# Substitutions in an antibody Fv against a HicB family protein

Target, a HicB family protein: MKTFTFKAVVEKDDGKWVAYVAELRDKGGATWGDTREEAIRNLEEVIRLLLEDMEECGELNLFEEKLRKKGVKISLEPFISVTV

Starting Fv: VH: QVQLQESGPGLVKPSETLSLTCTVSGGSITSLMYSWGWIRQPPGKGLEWIGSIYHDGITYYNPSLKSRVTISVDTSKNQFSLKMNSMTAADTAVYYCARQSSGYKKNGNYEFGIPFDYWGQGTLVTVSS VL: QSALTQPPSVSGAPGQRVAISCTGSSANVSPRSIFHWYQQLPRTAPKLLIYGSSVRLSGVPDRFSGSQSGTSASLVITGLQPEDEADYFCQSTRLSTQITVFGTGTKVTVL

Structure prediction before any mutation:
Amino acid sequence: MKTFTFKAVVEKDDGKWVAYVAELRDKGGATWGDTREEAIRNLEEVIRLLLEDMEECGELNLFEEKLRKKGVKISLEPFISVTV
Amino acid sequence: QVQLQESGPGLVKPSETLSLTCTVSGGSITSLMYSWGWIRQPPGKGLEWIGSIYHDGITYYNPSLKSRVTISVDTSKNQFSLKMNSMTAADTAVYYCARQSSGYKKNGNYEFGIPFDYWGQGTLVTVSS
Amino acid sequence: QSALTQPPSVSGAPGQRVAISCTGSSANVSPRSIFHWYQQLPRTAPKLLIYGSSVRLSGVPDRFSGSQSGTSASLVITGLQPEDEADYFCQSTRLSTQITVFGTGTKVTVL
Repeated sequence: MKTFTFKAVVEKDDGKWVAYVAELRDKGGATWGDTREEAIRNLEEVIRLLLEDMEECGELNLFEEKLRKKGVKISLEPFISVTV
Repeated sequence: QVQLQESGPGLVKPSETLSLTCTVSGGSITSLMYSWGWIRQPPGKGLEWIGSIYHDGITYYNPSLKSRVTISVDTSKNQFSLKMNSMTAADTAVYYCARQSSGYKKNGNYEFGIPFDYWGQGTLVTVSS
Repeated sequence: QSALTQPPSVSGAPGQRVAISCTGSSANVSPRSIFHWYQQLPRTAPKLLIYGSSVRLSGVPDRFSGSQSGTSASLVITGLQPEDEADYFCQSTRLSTQITVFGTGTKVTVL
């Protein structure tokens, strides 16, 4: 079980809230919500689905290596929950 | 109320570059809630996604077409465009522009999907018949 | 080769049930891919019918239903009506690459 920690960007956009992380923009890691809090929750779910998809397709290890080169921290055991 | 309209030449000579523009009205292209896509359909055949772009320039391409396709955005005109190099007869098709959603909420639950919910009317592009 | 596989045609009499399969390969879908369905009437642009594998767009009759199992999806039309005669396309997007693939298309004929 791995924990990834990302910095979220959350911006107001035409009465809605858009959320994304820079490290996943080339993989569609963006979403939105009616409130800032909802956009953050939706972003967490999008990121989870993206990482799980990469794991099931055998692509997660390459992505982890790219993140390490950019200085993103990846936590293995114990499980750590991070609130943004 | 969002409407999309394709414009560009209906005839392209072999080996030349196709250039199409999609004008968006009834909504702004400058939002990360949506991306903007190009899809084509050869006569009597199925749909082929060409690529999609966000207004900030992040772009996704069909890998089989990527080497000869460029999608761009002009936020000041509320437009996005397609350039496709080295056209051949196999590229004869109806070309559509369409809107994609980055996410989709319904009934209080987040629904993750990228549907094409608004389409232009399509424009036929013929490569020298 | 990169398209989702659909039967070329299905047919049924008014009131009958038809089903359209949509099958991906490991090259273009994963178990987490999300499927959408479009109806295309002659000489018109495709129209979104079902998104998120099973959610009907507002105004779509409840005789249309969608489902997904792994890398395959299905569209079912119960109580087939003459106005349902059209081409139907599935579409998926692979989450980790954002690559979108359409199905080969299915012509529904109402007898």

The site spans a strand-and-loop surface, including Asp13, Val18, Arg25 and Trp32, and a helical face running from Glu38 to Glu59. Target residues have no prefix, H: and L: mark the heavy and light chains, and numbering is sequential along each chain. All structures and binding outcomes are computed predictions, not measurements. Each round modifies the baseline, the best design so far.

## H:Ser31Arg + H:Leu32Glu + H:Gly103Arg

In CDR-H1, H:Ser31 and the H:Leu32 backbone hydrogen-bond to Asp13, while the leucine side chain rests on Val18 and Tyr20. H:Gly103, in CDR-H3, grazes Thr31 and Trp32. Computed binding drops sharply. No reliable pose emerges, so the cause is uncertain, though glutamate seems ill suited to a hydrophobic patch beside Asp13.

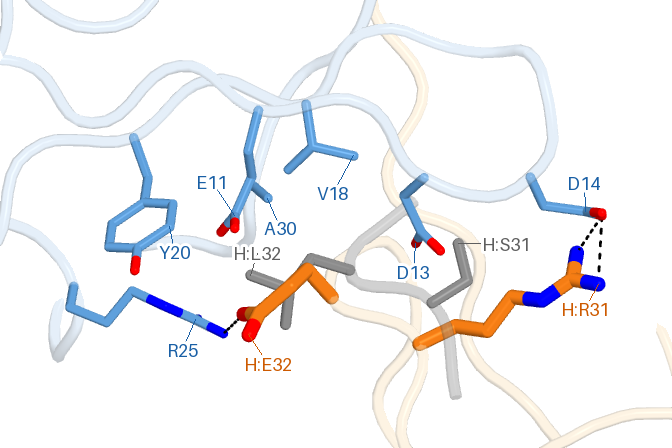
H:Leu32Glu and H:Ser31Arg near Asp13, Val18 and Tyr20, with old side chains gray, new ones orange and target residues blue. These views use one predicted model apiece and draw its polar contacts as dashes; the text counts only contacts that most of the models share.

## H:Leu32Gln + H:Asp56Gly + L:Arg94Ile

H:Leu32 covers Val18 and Tyr20, H:Asp56 in CDR-H2 forms a salt bridge with Arg25, and L:Arg94 in CDR-L3 brushes Asp53 and Cys57. The predicted loss is large. The complex cannot be modelled with confidence; giving up both a hydrophobic contact and a charge pair may be responsible.

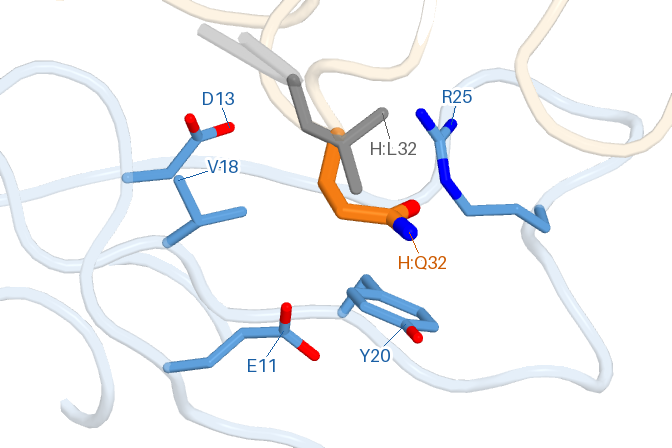
H:Leu32Gln beside Asp13, Val18, Tyr20 and Arg25.

## H:Lys105Leu + L:Pro31Lys + L:Gln98Tyr

H:Lys105 pairs with Asp34 and Glu38, L:Pro31 just reaches Glu56, and L:Gln98 lies against Lys27 and Gly28. Predicted affinity is essentially unchanged, and the baseline stays. The leucine meets Glu45, the lysine Glu56 and the tyrosine Gly28. Either the lost salt bridges contribute little or new contacts offset them.

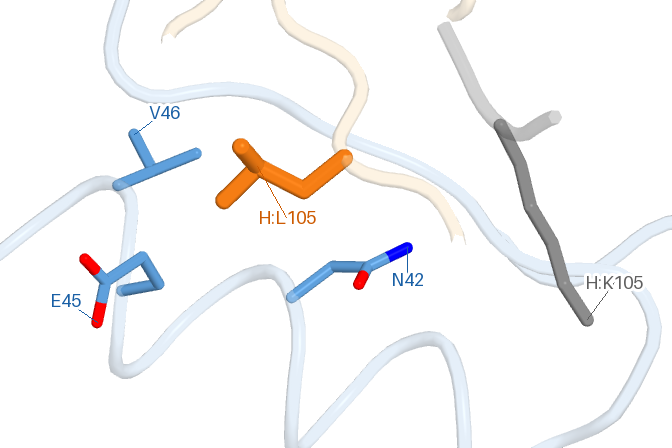
H:Lys105Leu near Asn42, Glu45 and Val46, with the old binder superposed on the new pose.

## H:Ser102Ile + L:Pro31Arg

H:Ser102 makes slight contact with Ala30 and Trp32, as L:Pro31 does with Glu56. Computed binding holds level, and neither substitution is kept. The isoleucine sits against Ala30 and Thr31, and the arginine forms a salt bridge with Glu56. Losses elsewhere, including the contact between H:Leu32 and Tyr20, may cancel these additions.

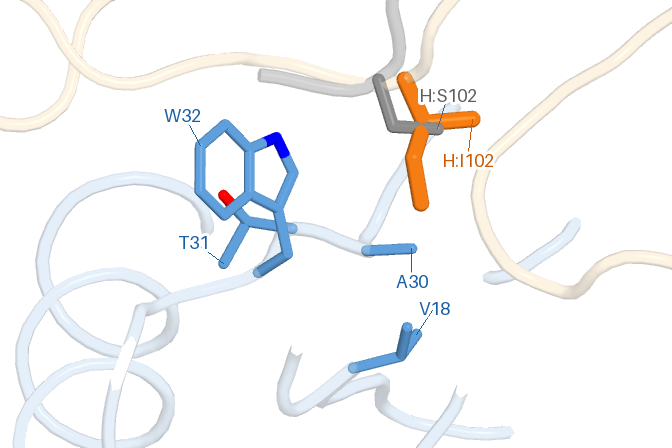
H:Ser102Ile beside Ala30, Thr31 and Trp32.

## H:Ile58Trp + H:Lys105Met

H:Ile58 leans on Arg25, and H:Lys105 bridges Asp34 and Glu38. There is no clear predicted change, so the starting design remains the baseline. The tryptophan reaches Arg25 and Asp26, while the methionine only skims Asn42. Again, the lysine's salt bridges appear dispensable.

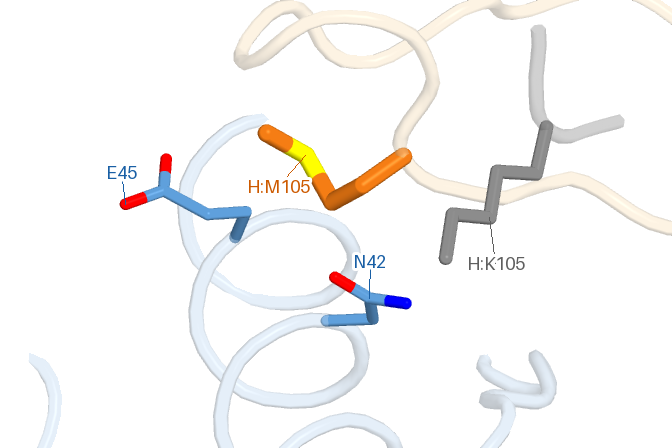
H:Lys105Met near Asn42 and Glu45, with the old binder superposed on the new pose.

## H:Phe112Tyr + L:Ser96His

H:Phe112 contacts Val46 on the helical face, and L:Ser96 hydrogen-bonds to Lys27 and Asp53. The pair gives a predicted gain and becomes the baseline. The tyrosine extends to Leu49. The histidine gives up the Lys27 bond but hydrogen-bonds to Asp53 and Glu59 and lies against Met54 and Cys57. Fuller coverage of the helix probably helps, although the two contributions cannot be separated.

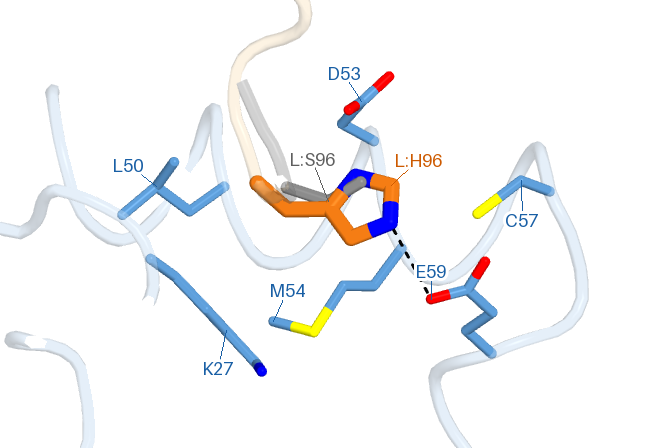
L:Ser96His among Asp53, Met54, Cys57 and Glu59.

## H:Ile58Asp + H:Gly103Ile

H:Ile58 rests against Arg25, and H:Gly103 lightly touches Trp32. Predicted affinity is much lower. The aspartate finds no stable partner, despite its charge complementing Arg25. The isoleucine presses on Ala30, Thr31 and Trp32, while H:Tyr110 loses Val46 and its hydrogen bond to Thr31, suggesting that the added bulk displaces CDR-H3.

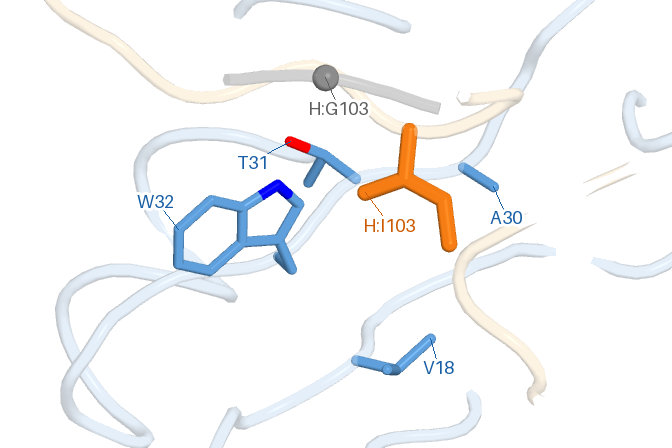
H:Gly103Ile against Ala30, Thr31 and Trp32, with the old binder superposed on the new pose.

## H:Leu32Phe + H:Tyr110Pro + L:Arg32Phe

H:Leu32 sits on Val18 and Tyr20. H:Tyr110 hydrogen-bonds to Thr31 and contacts Asn42 and Val46, and L:Arg32 forms salt bridges with Glu52 and Glu56. Computed binding goes down. H:Phe32 keeps the leucine's partners and adds Arg25, but the proline retains only Asn42. L:Phe32 meets Glu52 and Asp53 without complementing their charge, one plausible source of the loss.

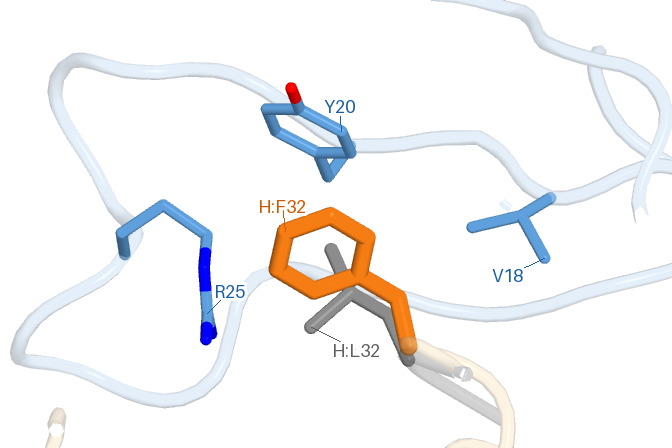
H:Leu32Phe beside Val18, Tyr20 and Arg25.

## H:Tyr54Phe + H:Lys105Asp + H:Tyr112Phe

H:Tyr54 grazes Arg25, H:Lys105 contacts Trp32 and pairs with Asp34 and Glu38, and H:Tyr112 spans Val46 and Leu49. A large predicted loss follows. H:Phe54 settles against Arg25, H:Phe112 loses Leu49, and the aspartate has no lasting contact. Since neutral residues were tolerated at H:105, repulsion from Asp34 and Glu38 is a likely contributor.

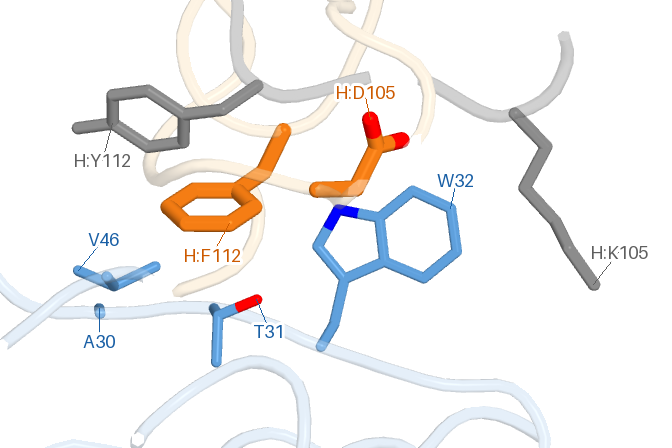
H:Tyr112Phe and H:Lys105Asp with Thr31, Trp32 and Val46, the old binder superposed on the new pose.

## H:Tyr110Gly + L:Leu95Ile

H:Tyr110 engages Thr31, Asn42 and Val46, while L:Leu95 contacts Leu49 and Asp53. Predicted affinity stays about the same, and the baseline stands. The glycine lets go of the target, but the isoleucine adds Leu50 and the H:Tyr104 backbone now bonds to Thr31. These contacts may compensate for the missing ring.

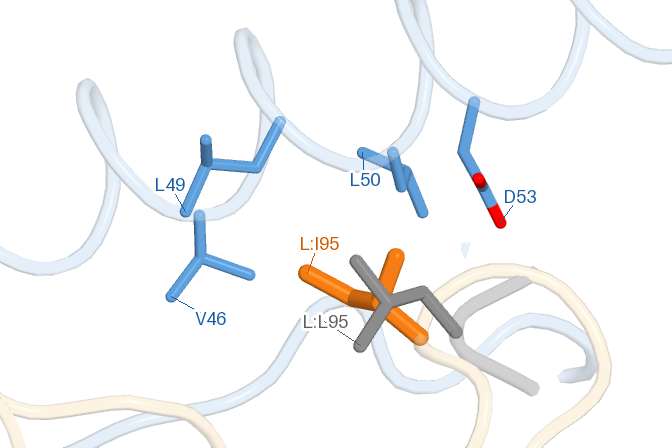
L:Leu95Ile beside Leu49, Leu50 and Asp53.

## H:Leu32Ser + H:Gly103Leu + H:Tyr104Phe

H:Leu32 covers Val18 and Tyr20, and both H:Gly103 and H:Tyr104 brush Trp32. The result is a predicted loss. The serine makes a backbone hydrogen bond to Asp13 but leaves the hydrophobic patch. H:Leu103 meets Trp32 and H:Phe104 meets Val46, while H:Tyr110 loses several contacts. As with isoleucine, bulk at H:103 may disturb the loop.

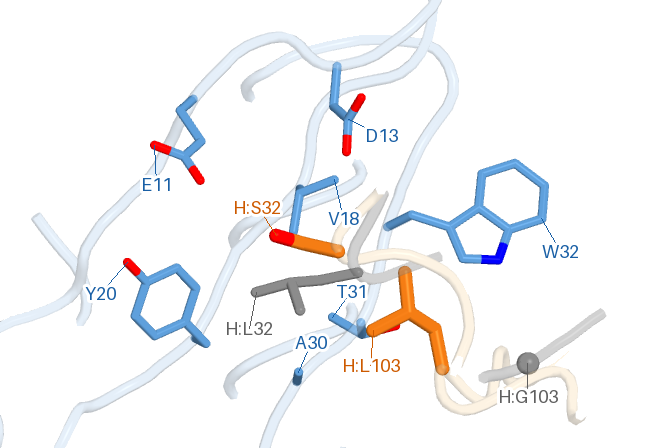
H:Leu32Ser and H:Gly103Leu near Asp13, Val18, Tyr20 and Trp32.

## H:Tyr60Phe + L:Ser53Gly + L:Val55Asn

H:Tyr60 contacts Asp26 and hydrogen-bonds to the backbone of Arg25 and Gly28. The two CDR-L2 residues have no consistent target contact. Computed binding goes up, and all three substitutions are carried forward. The phenylalanine lies along Asp26 and Lys27, H:Leu32 gains Arg25, and the CDR-L2 positions remain unengaged. The ring may sit better without its hydroxyl, but the contacts do not clearly explain the gain.

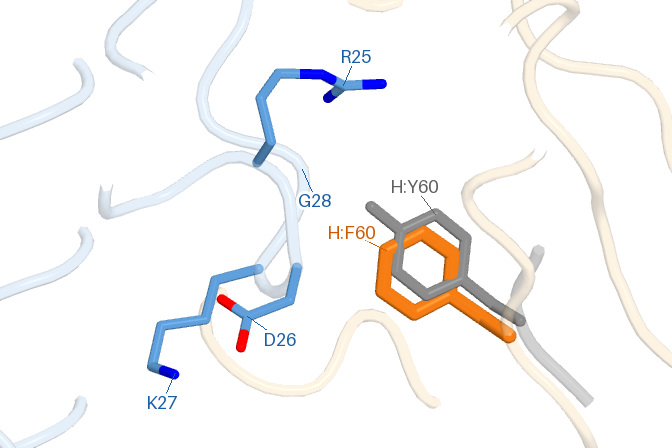
H:Tyr60Phe beside Arg25, Asp26, Lys27 and Gly28.

## H:Met33Arg + H:Gln100Arg + H:Ser101Asn

H:Met33 lies among Asp13, Lys16, Val18 and Trp32. H:Gln100 has no persistent target contact, and H:Ser101 just reaches Trp32. Predicted affinity is higher, making this the new baseline. H:Arg33 preserves the methionine's packing and forms salt bridges with Asp13 and Asp14, H:Asn101 hydrogen-bonds to Trp32, and H:Arg100 stays unengaged. Arginine's long aliphatic stem and charged tip plausibly suit this mixed surface, although no substitution is tested alone.

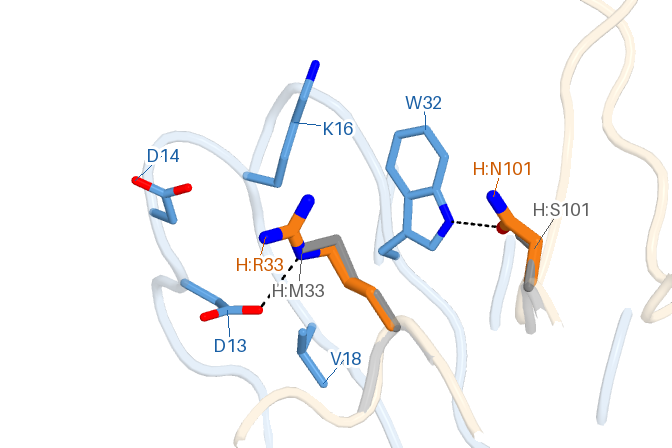
H:Met33Arg and H:Ser101Asn with Asp13, Asp14, Lys16, Val18 and Trp32.

## H:His55Tyr + H:Ser102Ile + H:Tyr104Ser

Neither H:His55 nor H:Tyr104 holds a target contact, and H:Ser102 skims Ala30, Thr31 and Trp32. Computed binding falls, so the baseline is retained. The isoleucine engages all three residues, H:Ser104 hydrogen-bonds to Trp32 and Asn42, and H:Tyr55 finds no partner. However, H:Leu32 loses Arg25 and Ala30, and H:Tyr54 loses Gly28. CDR-H3 may be gaining at its neighbors' expense.

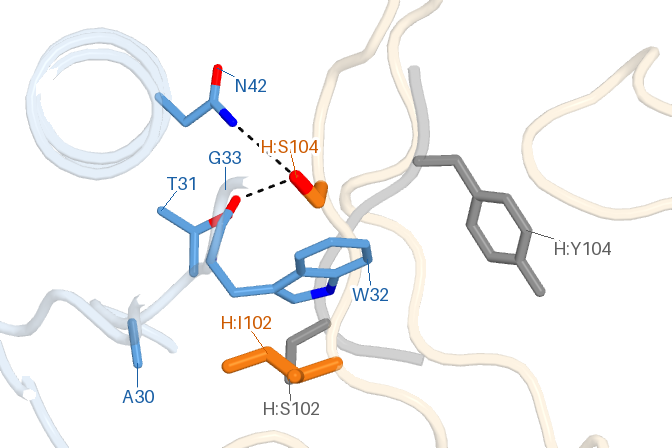
H:Ser102Ile and H:Tyr104Ser near Ala30, Thr31, Trp32 and Asn42.

## H:Ser102Ile + L:Leu57Pro

H:Ser102 lightly touches Ala30, Thr31 and Trp32, while L:Leu57 makes no regular contact. Predicted affinity is lower, and both substitutions are dropped. The isoleucine meets Ala30 and Thr31, and the same H:Leu32 and H:Tyr54 contacts disappear. Isoleucine may compete with H:Leu32 for Ala30, a contact the leucine lacked when H:Ser102Ile was tolerated earlier. An indirect effect of the proline remains possible.

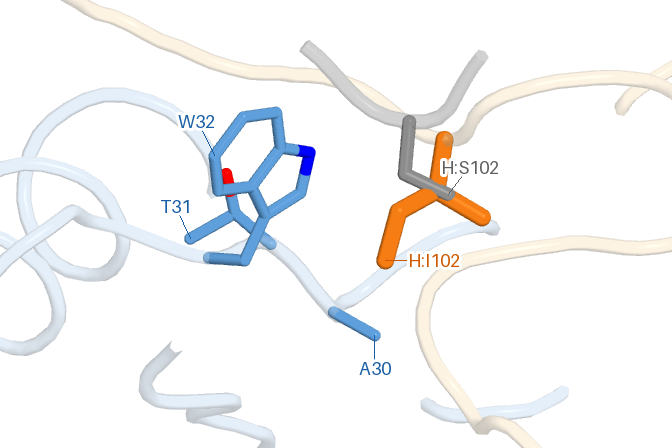
H:Ser102Ile beside Ala30, Thr31 and Trp32.

## The final design and what the target favors

The best design comes from the thirteenth round and carries H:Met33Arg + H:Tyr60Phe + H:Gln100Arg + H:Ser101Asn + H:Phe112Tyr + L:Ser53Gly + L:Val55Asn + L:Ser96His. Its interface is modelled with confidence, and its predicted affinity is far higher than that of the starting Fv.

Final Fv: VH: QVQLQESGPGLVKPSETLSLTCTVSGGSITSLRYSWGWIRQPPGKGLEWIGSIYHDGITFYNPSLKSRVTISVDTSKNQFSLKMNSMTAADTAVYYCARRNSGYKKNGNYEYGIPFDYWGQGTLVTVSS VL: QSALTQPPSVSGAPGQRVAISCTGSSANVSPRSIFHWYQQLPRTAPKLLIYGGSNRLSGVPDRFSGSQSGTSASLVITGLQPEDEADYFCQSTRLHTQITVFGTGTKVTVL

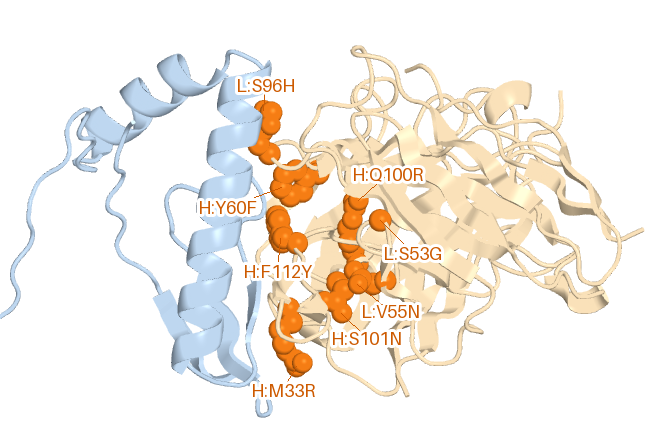
The final complex, with the target pale blue, the binder pale orange and side chains that differ from the start as orange spheres.

Because substitutions were made in groups, preferences at single positions are inferences. On the strands, the predictions favor leucine at H:32 over Val18 and Tyr20, arginine at H:33 reaching Asp13 and Asp14, and asparagine at H:101 bonding to Trp32. Along the Arg25 loop, they favor aspartate at H:56, a hydrophobic residue at H:58 and phenylalanine at H:60. On the helix, they favor tyrosine at H:112 over Val46 and Leu49, histidine at L:96 between Asp53 and Glu59, and arginine at L:32 facing Glu52.

The predictions tolerate neutral residues at H:105 and, in one pairing, glycine at H:110. They disfavor polar replacements at H:32, aspartate at H:58 or H:105, and added bulk at H:103. H:102 also seems best kept small, since extra contacts there bring no predicted gain.